The starting design is a 125-residue nanobody that sits against a helical face and the N-terminal strand of its target, a DUF4160 domain-containing protein from Desulfovibrionaceae.

Target sequence: MGTIKRFGKVRLAVFGGEHGRAHFHLAGPGFQCSLDLETLEMLASDAPPAVLRQVREWARANHDVIMAAWEEWNE

Starting nanobody: QVQLVESGGGVVQPGRSLRLSCAASGSISNVLVMGWYRQAPGKQRELVASIIIKNGMTNYADSVKGRFTISRDNSKNTMYLQMNSLKPEDTAVYYCYAFSRVDIDPSDREFDKYWGQGTQVTVSS

Predicted complex (target, then binder):
């Protein structure tokens, strides 16, 4: 696992040994989910709407760092 | 840790060129992305250009595409931003930036961002 960014108690991370399209995970108080890196659509589970808005904004501006971390762990 | 030192800023007329340099030192083998941000007075810091070290893939802000070019020399310790056809709206402090592994725990690795101190670019007639 590689933690890329923290938003208070919410953690944005990439995991190793995963297959398919590049994606990342969010974990916070009472929730966890995963999002597609290219589309930012939720692939699994759920998250608070305010968290999703903040994360999507950050991920758009930081696509390159998330991709680099995913490639480190999954290629 | 990674240290970044920018140079090459200055005052130039519109339409001219500048080349910024960013010298990196420290734990540079852990760096995954390098790039440039800029911040104009009263504005938020914005991404200008970046390069993924492993595969050389580059990304540019729309406002600079076709005018600015990010590159690295063969030593991998220095990154450049060639800025052509400069406009007054390019006036800003330019910051070198690196995204790097922090090897605190091999099973739960963290990444962190490192910033240079900035170099002023002023485009004025």
């Amino acid at each position: 696992m590689g933690t890329i960014k923290r938003f208070g108690k919410v953690r944005l991370a990439v995991f190793g040994g995963e297959h398919g399209r590049a994606h990342f995970h969010l974990a916070g108080p009472g929730f966890q989910c995963s999002l597609d890196l290219e589309t930012l659509e939720m692939l699994a589970s759920d998250a608070p709407p305010a968290v999703l808005r903040q994360v999507r904004e950050w991920a758009r501006a930081n696509h390159d760092v998330i991709m680099a971390a995913w490639e480190e762990w999954n290629e | 840790q990674v240290q970044l030192v920018e140079s090459g800023g200055g005052v130039v007329q519109p339409g001219r060129s500048l080349r910024l340099s960013c010298a990196a030192s420290g734990s540079i083998s852990n760096v995954l992305v390098m790039g440039w941000y800029r911040q104009a007075p009263g504005k938020q810091r914005e991404l200008v250009a970046s390069i993924i070290i492993k595969n050389g893939m580059t990304n540019y802000a729309d406002s600079v595409k076709g005018r600015f070019t990010i590159s690295r020399d063969n030593s991998k310790n220095t990154m450049y931003l060639q800025m052509n056809s400069l406009k007054p709206e390019d006036t800003a402090v330019y910051y070198c930036y690196a995204f790097s592994r922090v090897d605190i725990d091999p099973s739960d690795r963290e990444f962190d961002k490192y910033w240079g101190q900035g170099t002023q670019v002023t485009v004025s007639s």

Numbering runs sequentially along each chain, not by an antibody scheme. The binder's CDR1 and CDR2 loops meet the helical face around target Asp64, Ala68, Glu71 and Glu72. In CDR3, Phe99 rests on target Ile4 and Val65, while Arg109 and Phe111 form backbone hydrogen bonds with the target's N-terminal segment. Every structure and outcome here is computed, and none has been measured.

## Positions 50, 108 and 110

What happens with glutamate in place of the binder's Ser50, glycine in place of Asp108 and arginine in place of Glu110? Predicted affinity decreases, and the starting design remains the parent sequence.

The variant cannot be placed reliably. Originally, Ser50 hydrogen-bonds to target Asp64, while Asp108 and Glu110 pair with target Arg11 and Arg6, so lost pairing and like-charge repulsion are plausible causes.

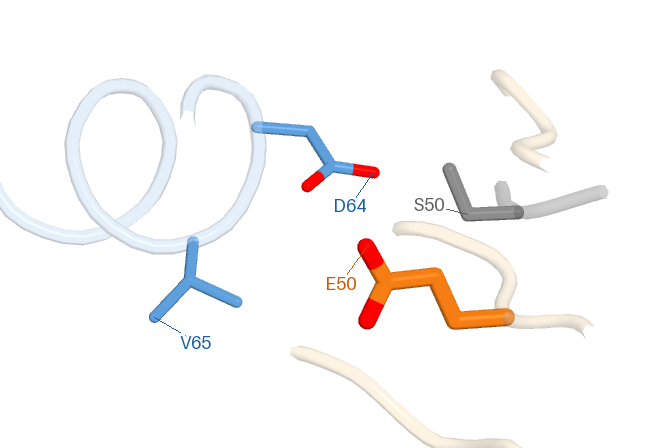
Glutamate in place of Ser50, with target Asp64 and Val65; old side chains are gray, new ones orange and target residues blue. In every panel, a dashed line is a polar contact in that particular model; a bond that most other predictions lack is treated as absent in the text.

## Positions 52, 97 and 109

How about phenylalanine in place of both Ile52 and Tyr97, with histidine in place of Arg109? Predicted binding is about the same, and the mutations are not kept.

Phe52 in CDR2 leans on target Asp64 and Ala68, which isoleucine only grazes. Position 97 stays marginal, and His109 preserves contact with target Thr3 and Trp73 but loses the backbone bond to Met1.

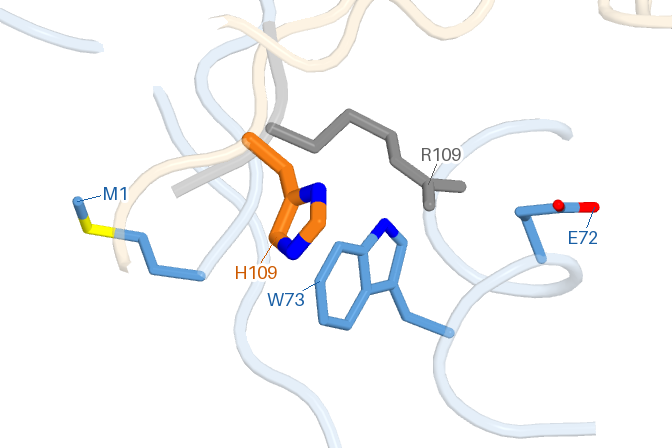
Histidine in place of Arg109, with target Met1, Glu72 and Trp73.

## Positions 57 and 107

Does arginine in place of Met57, with glycine in place of Ser107, make a difference? Predicted affinity is essentially unchanged, so the parent sequence stays.

Arg57 gives CDR2 a salt bridge to target Glu71, where methionine has no lasting contact, and Gly107 gives up a faint touch on target Met1. A new charge pair does not guarantee a gain.

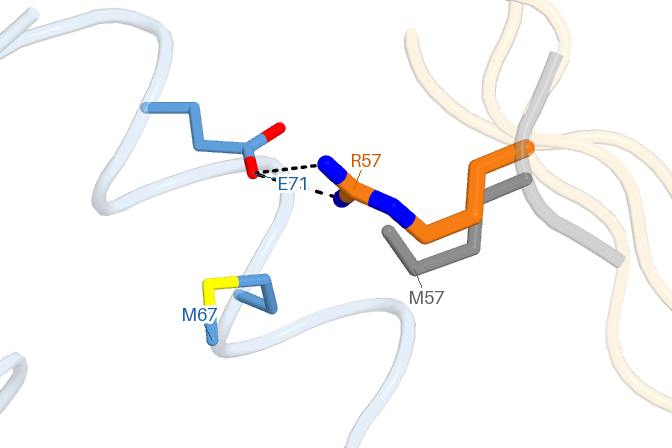
Arginine in place of Met57, with target Met67 and Glu71.

## Positions 32 and 99

What follows from tyrosine in place of Leu32 and tryptophan in place of Phe99? Predicted binding is stronger, and this variant becomes the parent sequence.

Tyr32 in CDR1 covers target Ala69 as well as Ala68 and Glu72. Trp99 leaves target Ile4, lies against Trp58, Asn62 and Val65, and hydrogen-bonds to Asp64. The binder shifts, losing its Ser50 hydrogen bond and the salt bridges of Arg101 and Asp108. Small alanines may leave room for a flat ring, and tryptophan has a donor that phenylalanine lacks, but either mutation could carry the gain.

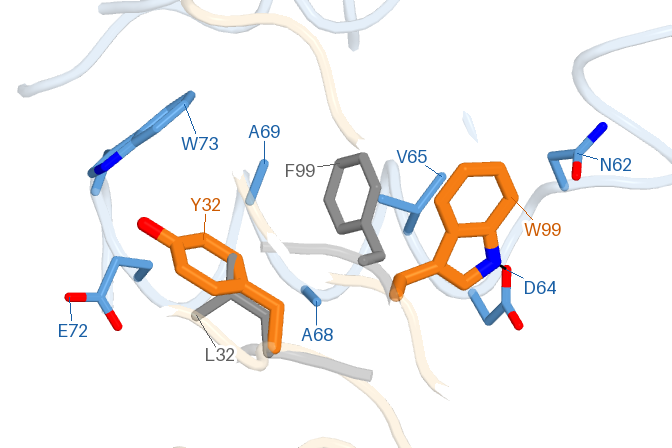
Tryptophan in place of Phe99 and tyrosine in place of Leu32, with target Asn62, Asp64, Val65, Ala68, Ala69 and Glu72.

## Positions 32 and 99 again

And with tryptophan in place of Tyr32 and methionine in place of Trp99? Predicted affinity decreases sharply.

No dependable pose emerges. Methionine cannot reproduce the hydrogen bond to target Asp64, and tryptophan may be too bulky for tyrosine's seat over target Ala68 and Ala69.

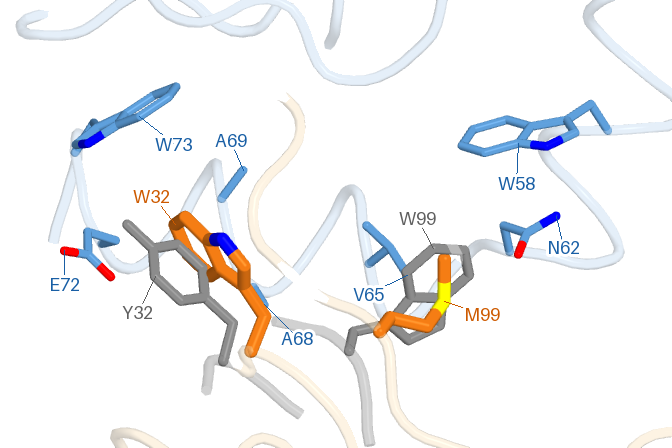
Tryptophan in place of Tyr32 and methionine in place of Trp99, with target Trp58, Asn62, Val65, Ala68, Ala69 and Glu72.

## Positions 33 and 50

What would you expect from isoleucine in place of Val33 and arginine in place of Ser50? The result is weaker predicted binding.

Position 33 moves from target Asp64 to Val65 and Ala68, and Arg50 reaches target Glu71 for a salt bridge, whereas serine only brushes Asp64. As the binder shifts, Ile52 leaves target Met67, and Lys54 loses its hydrogen bonds to the target backbone at Glu71 and Glu72. Those losses may outweigh the bridge.

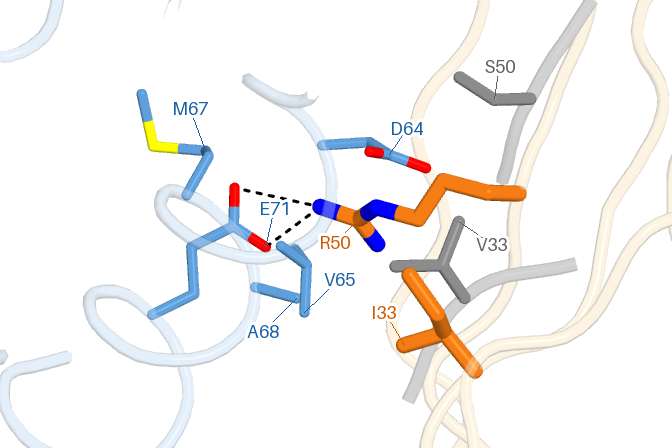
Isoleucine in place of Val33 and arginine in place of Ser50, with target Asp64, Val65, Ala68 and Glu71.

## Positions 99 and 108

Where does phenylalanine in place of Trp99, with asparagine in place of Asp108, take us? Predicted affinity decreases.

Phe99 returns to target Ile4 and Val65, giving up Trp58, Asn62 and the hydrogen bond to Asp64. Position 108 has no stable contact before or after, which points to the ring change without isolating it.

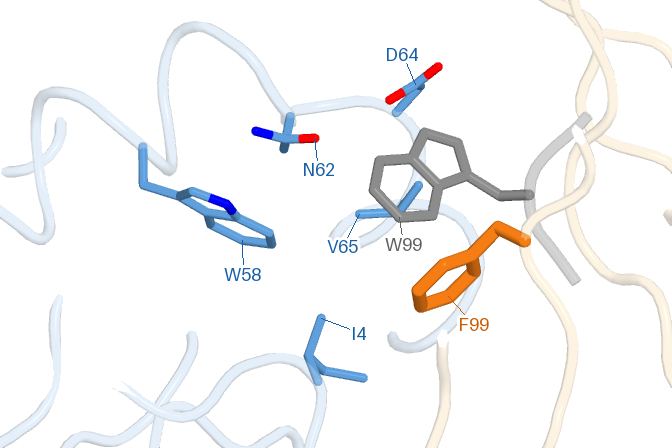
Phenylalanine in place of Trp99, with target Ile4, Trp58, Asn62, Asp64 and Val65.

## Positions 52 and 101

How does the binder fare with tyrosine in place of Ile52 and valine in place of Arg101? Its predicted binding is much weaker.

In the parent sequence, Ile52 rests on target Met67 and Ala68, and Arg101 skims target Trp73. The variant has no trustworthy pose, so contacts cannot explain the drop, and an earlier variant tolerates a ring at position 52.

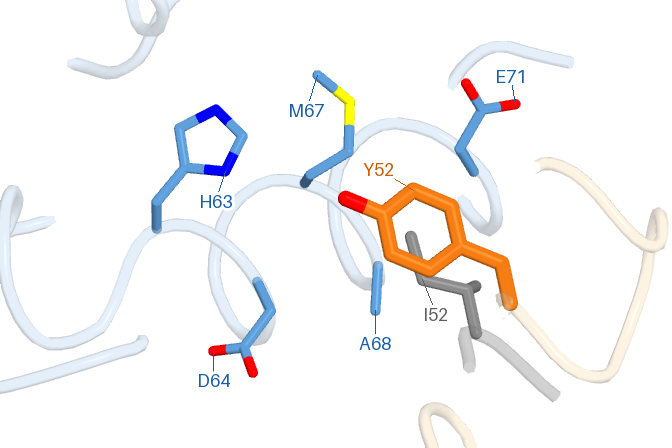
Tyrosine in place of Ile52, with target Asp64, Met67, Ala68 and Glu71.

## Positions 97, 109 and 111

What if CDR3 takes phenylalanine in place of Tyr97, isoleucine in place of Arg109 and tyrosine in place of Phe111? There is a large decrease in predicted affinity.

Tyr97, marginal in the starting design, now hydrogen-bonds to target Asp64, so its hydroxyl may matter more than before. Arg109 only grazes target Thr3, while Phe111 sits on target Ile4 and Val65, a nonpolar patch that may not suit a hydroxyl. With the variant's pose uncertain, these remain guesses.

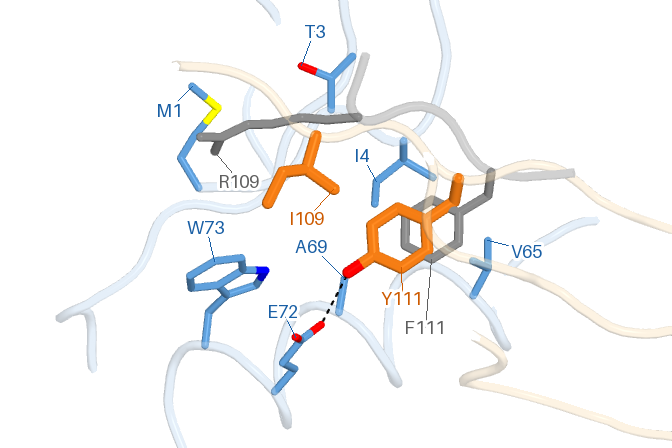
Tyrosine in place of Phe111 and isoleucine in place of Arg109, with target Thr3, Ile4, Val65 and Trp73.

## Positions 52, 54 and 112

What comes of asparagine in place of Ile52, arginine in place of Lys54 and glutamate in place of Asp112? Predicted affinity increases, and all three mutations enter the parent sequence.

Asn52 trades packing on target Met67 and Ala68 for a hydrogen bond to Glu71. Arg54 replaces lysine's bonds to the target backbone with a salt bridge to Glu72. Position 112 stays out of steady contact, while binder Asp108 gains a hydrogen bond to target Thr3. The target's adjacent glutamates plausibly suit donors and positive charge in CDR2.

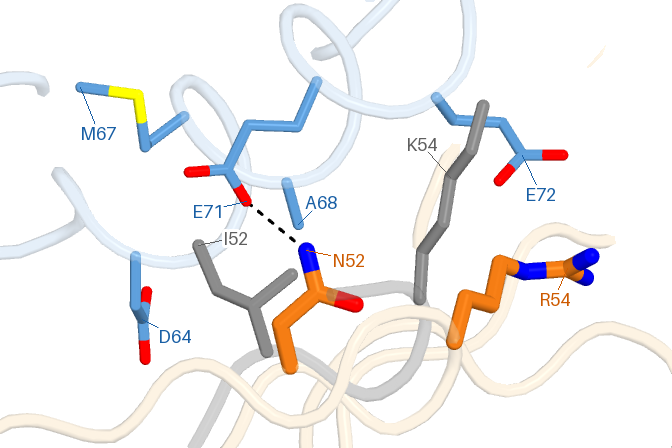
Arginine in place of Lys54 and asparagine in place of Ile52, with target Met67, Ala68, Glu71 and Glu72.

## Positions 57 and 107 again

On this parent sequence, what do arginine in place of Met57 and glycine in place of Ser107 do? This time predicted binding is stronger, and both are carried forward.

Unlike methionine, Arg57 lies against target Glu71 and forms a salt bridge with it. Position 107 has no lasting contact either way, and binder Asp108 loses its bond to target Thr3. The same pair is neutral in the starting design, so the intervening mutations may position the arginine better, though glycine's flexibility could also contribute.

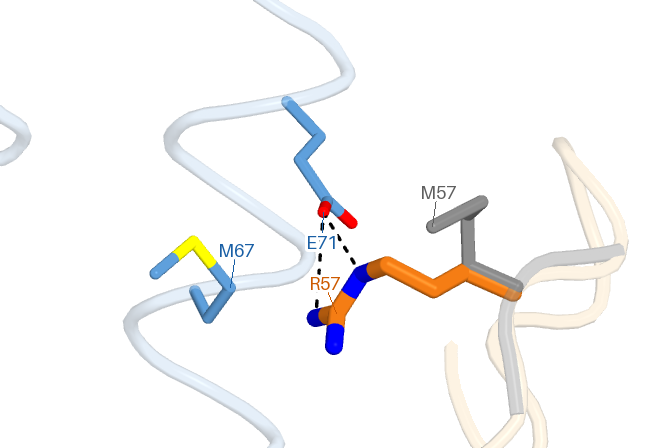
Arginine in place of Met57, with target Met67 and Glu71.

## Positions 99 and 111

What about phenylalanine in place of Trp99 together with tyrosine in place of Phe111? Predicted affinity decreases steeply.

Phe99 again lacks the bond to target Asp64. Tyr111 leaves target Val65, gains Gly2 and Ala69, and hydrogen-bonds to Glu72, Trp73 and the backbone of Thr3. The binder shifts, however, taking Tyr32 off target Ala68 and Val33 off target Asp64. The added bonds apparently fail to repay what is lost.

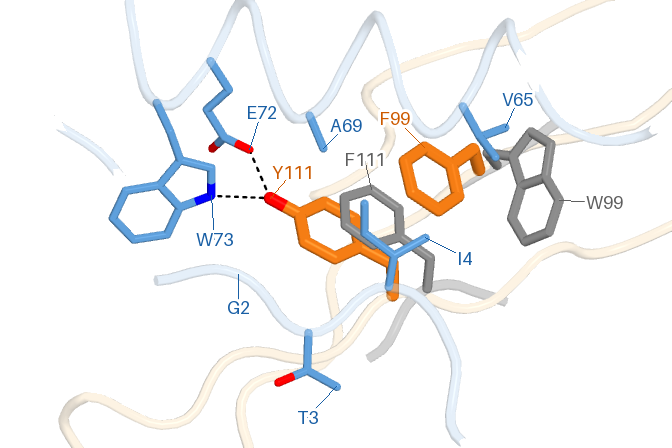
Tyrosine in place of Phe111 and phenylalanine in place of Trp99, with target Thr3, Ile4, Val65, Glu72 and Trp73.

## Positions 99 and 104

Suppose phenylalanine in place of Trp99 comes with valine in place of Ile104? Predicted binding is far weaker.

Neither side chain at 104 holds a target contact. Phe99 abandons target Trp58, Asn62 and Asp64, and binder Phe111 slips off target Val65, suggesting that tryptophan also helps seat its neighbours.

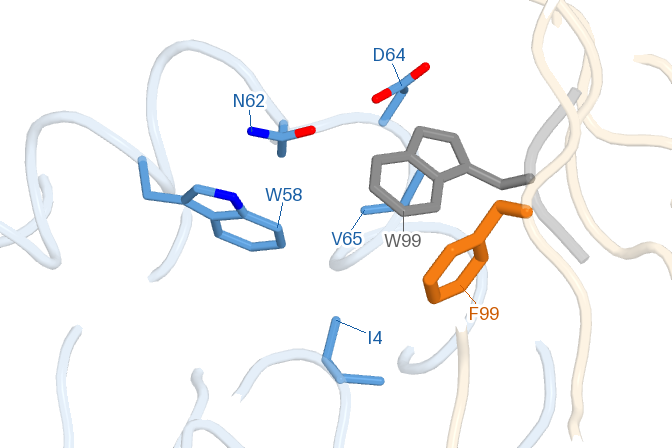
Phenylalanine in place of Trp99, with target Ile4, Trp58, Asn62, Asp64 and Val65.

## Positions 99 and 105

And phenylalanine in place of Trp99 with glycine in place of Asp105? Here predicted affinity decreases greatly.

Asp105 has no regular partner on the target, and the variant yields no reliable pose. Losing tryptophan's contacts is a likely cause, perhaps compounded by a looser CDR3.

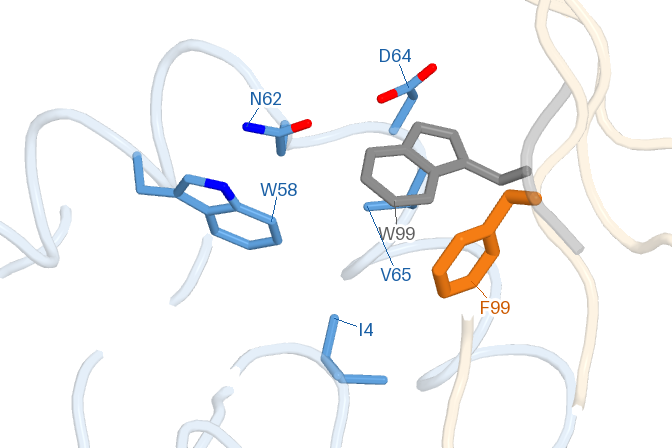
Phenylalanine in place of Trp99, with target Ile4, Trp58, Asn62, Asp64 and Val65.

## Positions 108 and 111

What is the effect of asparagine in place of Asp108 and tyrosine in place of Phe111? Much weaker predicted binding follows.

In the current parent sequence Asp108 forms a salt bridge with target Arg6, which neutral asparagine cannot keep. Tyr111 again leaves target Val65 and bonds to Glu72 and Trp73, while binder Arg54 loses its bridge to that glutamate. Either mutation could be responsible.

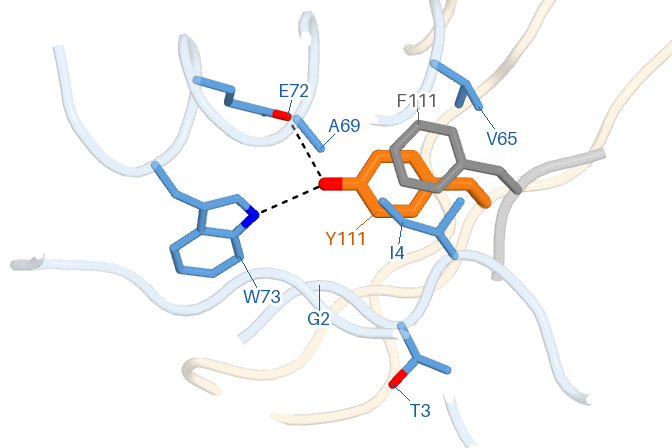
Tyrosine in place of Phe111, with target Ile4, Val65, Glu72 and Trp73.

## Positions 32, 52 and 108

How do leucine in place of Tyr32, isoleucine in place of Asn52 and serine in place of Asp108 play out? Predicted affinity decreases by a wide margin.

Leu32 keeps target Ala68 but not Ala69 or Glu72. Ile52 exchanges the bond to target Glu71 for nonpolar packing, and Ser108 loses target Arg6. Binder Arg54 also loses its salt bridge, so the cost may be spread across the loops.

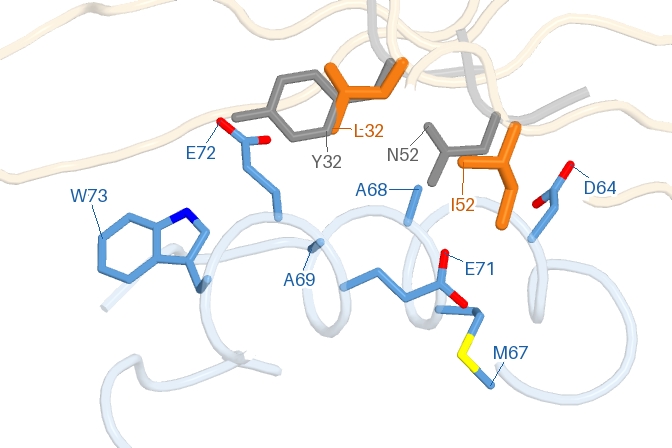
Leucine in place of Tyr32 and isoleucine in place of Asn52, with target Met67, Ala68, Ala69, Glu71 and Glu72.

## Positions 32, 111 and 113

What results from leucine in place of Tyr32, tyrosine in place of Phe111 and isoleucine in place of Lys113? Predicted binding is far weaker than for the parent sequence.

Leu32 merely brushes target Glu72, Tyr111 again bonds to target Glu72 and Trp73, and position 113 loses a faint touch on target Asn62. The shifted binder gives up Arg54's salt bridge and Arg57's packing, which may account for part of the drop.

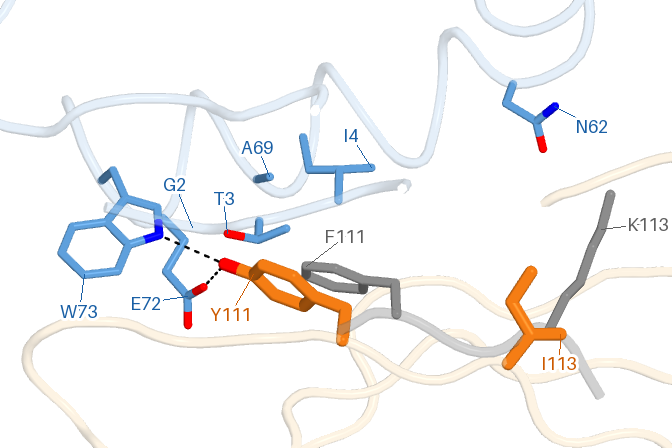
Tyrosine in place of Phe111 and isoleucine in place of Lys113, with target Ile4, Asn62, Glu72 and Trp73.

## What this target wants

The best design carries Tyr32, Asn52, Arg54, Arg57, Trp99, Gly107 and Glu112. Its interface is modelled with confidence, and its predicted binding is far stronger than that of the starting design.

Final nanobody: QVQLVESGGGVVQPGRSLRLSCAASGSISNVYVMGWYRQAPGKQRELVASINIRNGRTNYADSVKGRFTISRDNSKNTMYLQMNSLKPEDTAVYYCYAWSRVDIDPGDREFEKYWGQGTQVTVSS

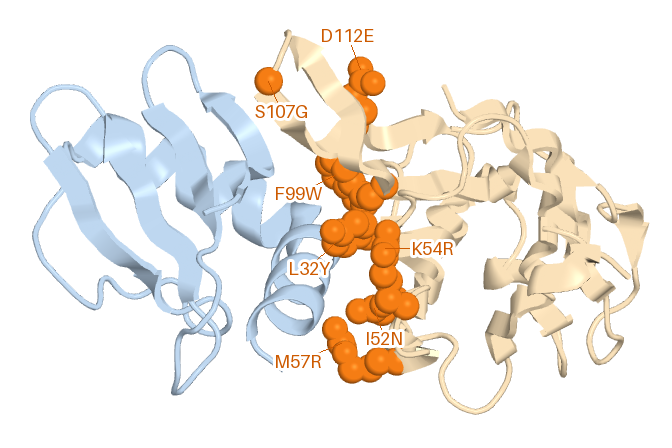
The final complex, with the target pale blue, the binder pale orange and side chains that differ from the start as orange spheres.

The predictions favor an aromatic core in the binder: tyrosine at 32 over target Ala68 and Ala69, tryptophan at 99 against target Trp58, Asn62 and Val65, and phenylalanine at 111 on target Ile4 and Val65. Binder Val33, Tyr97 and Trp99 surround target Asp64, with the aromatic pair supplying hydrogen bonds.

Around that core, they favor complementary polar groups. In CDR2, asparagines at 52 and 55 and arginines at 54 and 57 engage target Glu71 and Glu72, while acidic side chains at 108 and 110 in CDR3 pair with target Arg6. The binder's Gly107 and Glu112 make no steady contact and have no demonstrated role of their own.

The predictions disfavor variants that replace the binder's Trp99 or Tyr32, add a hydroxyl to Phe111, remove the acidic partners of target Arg6, or put a long charged side chain at 50. Because the mutations come in groups, each preference is an inference. Overall, they favor new hydrogen bonds and salt bridges that leave the aromatic core in place.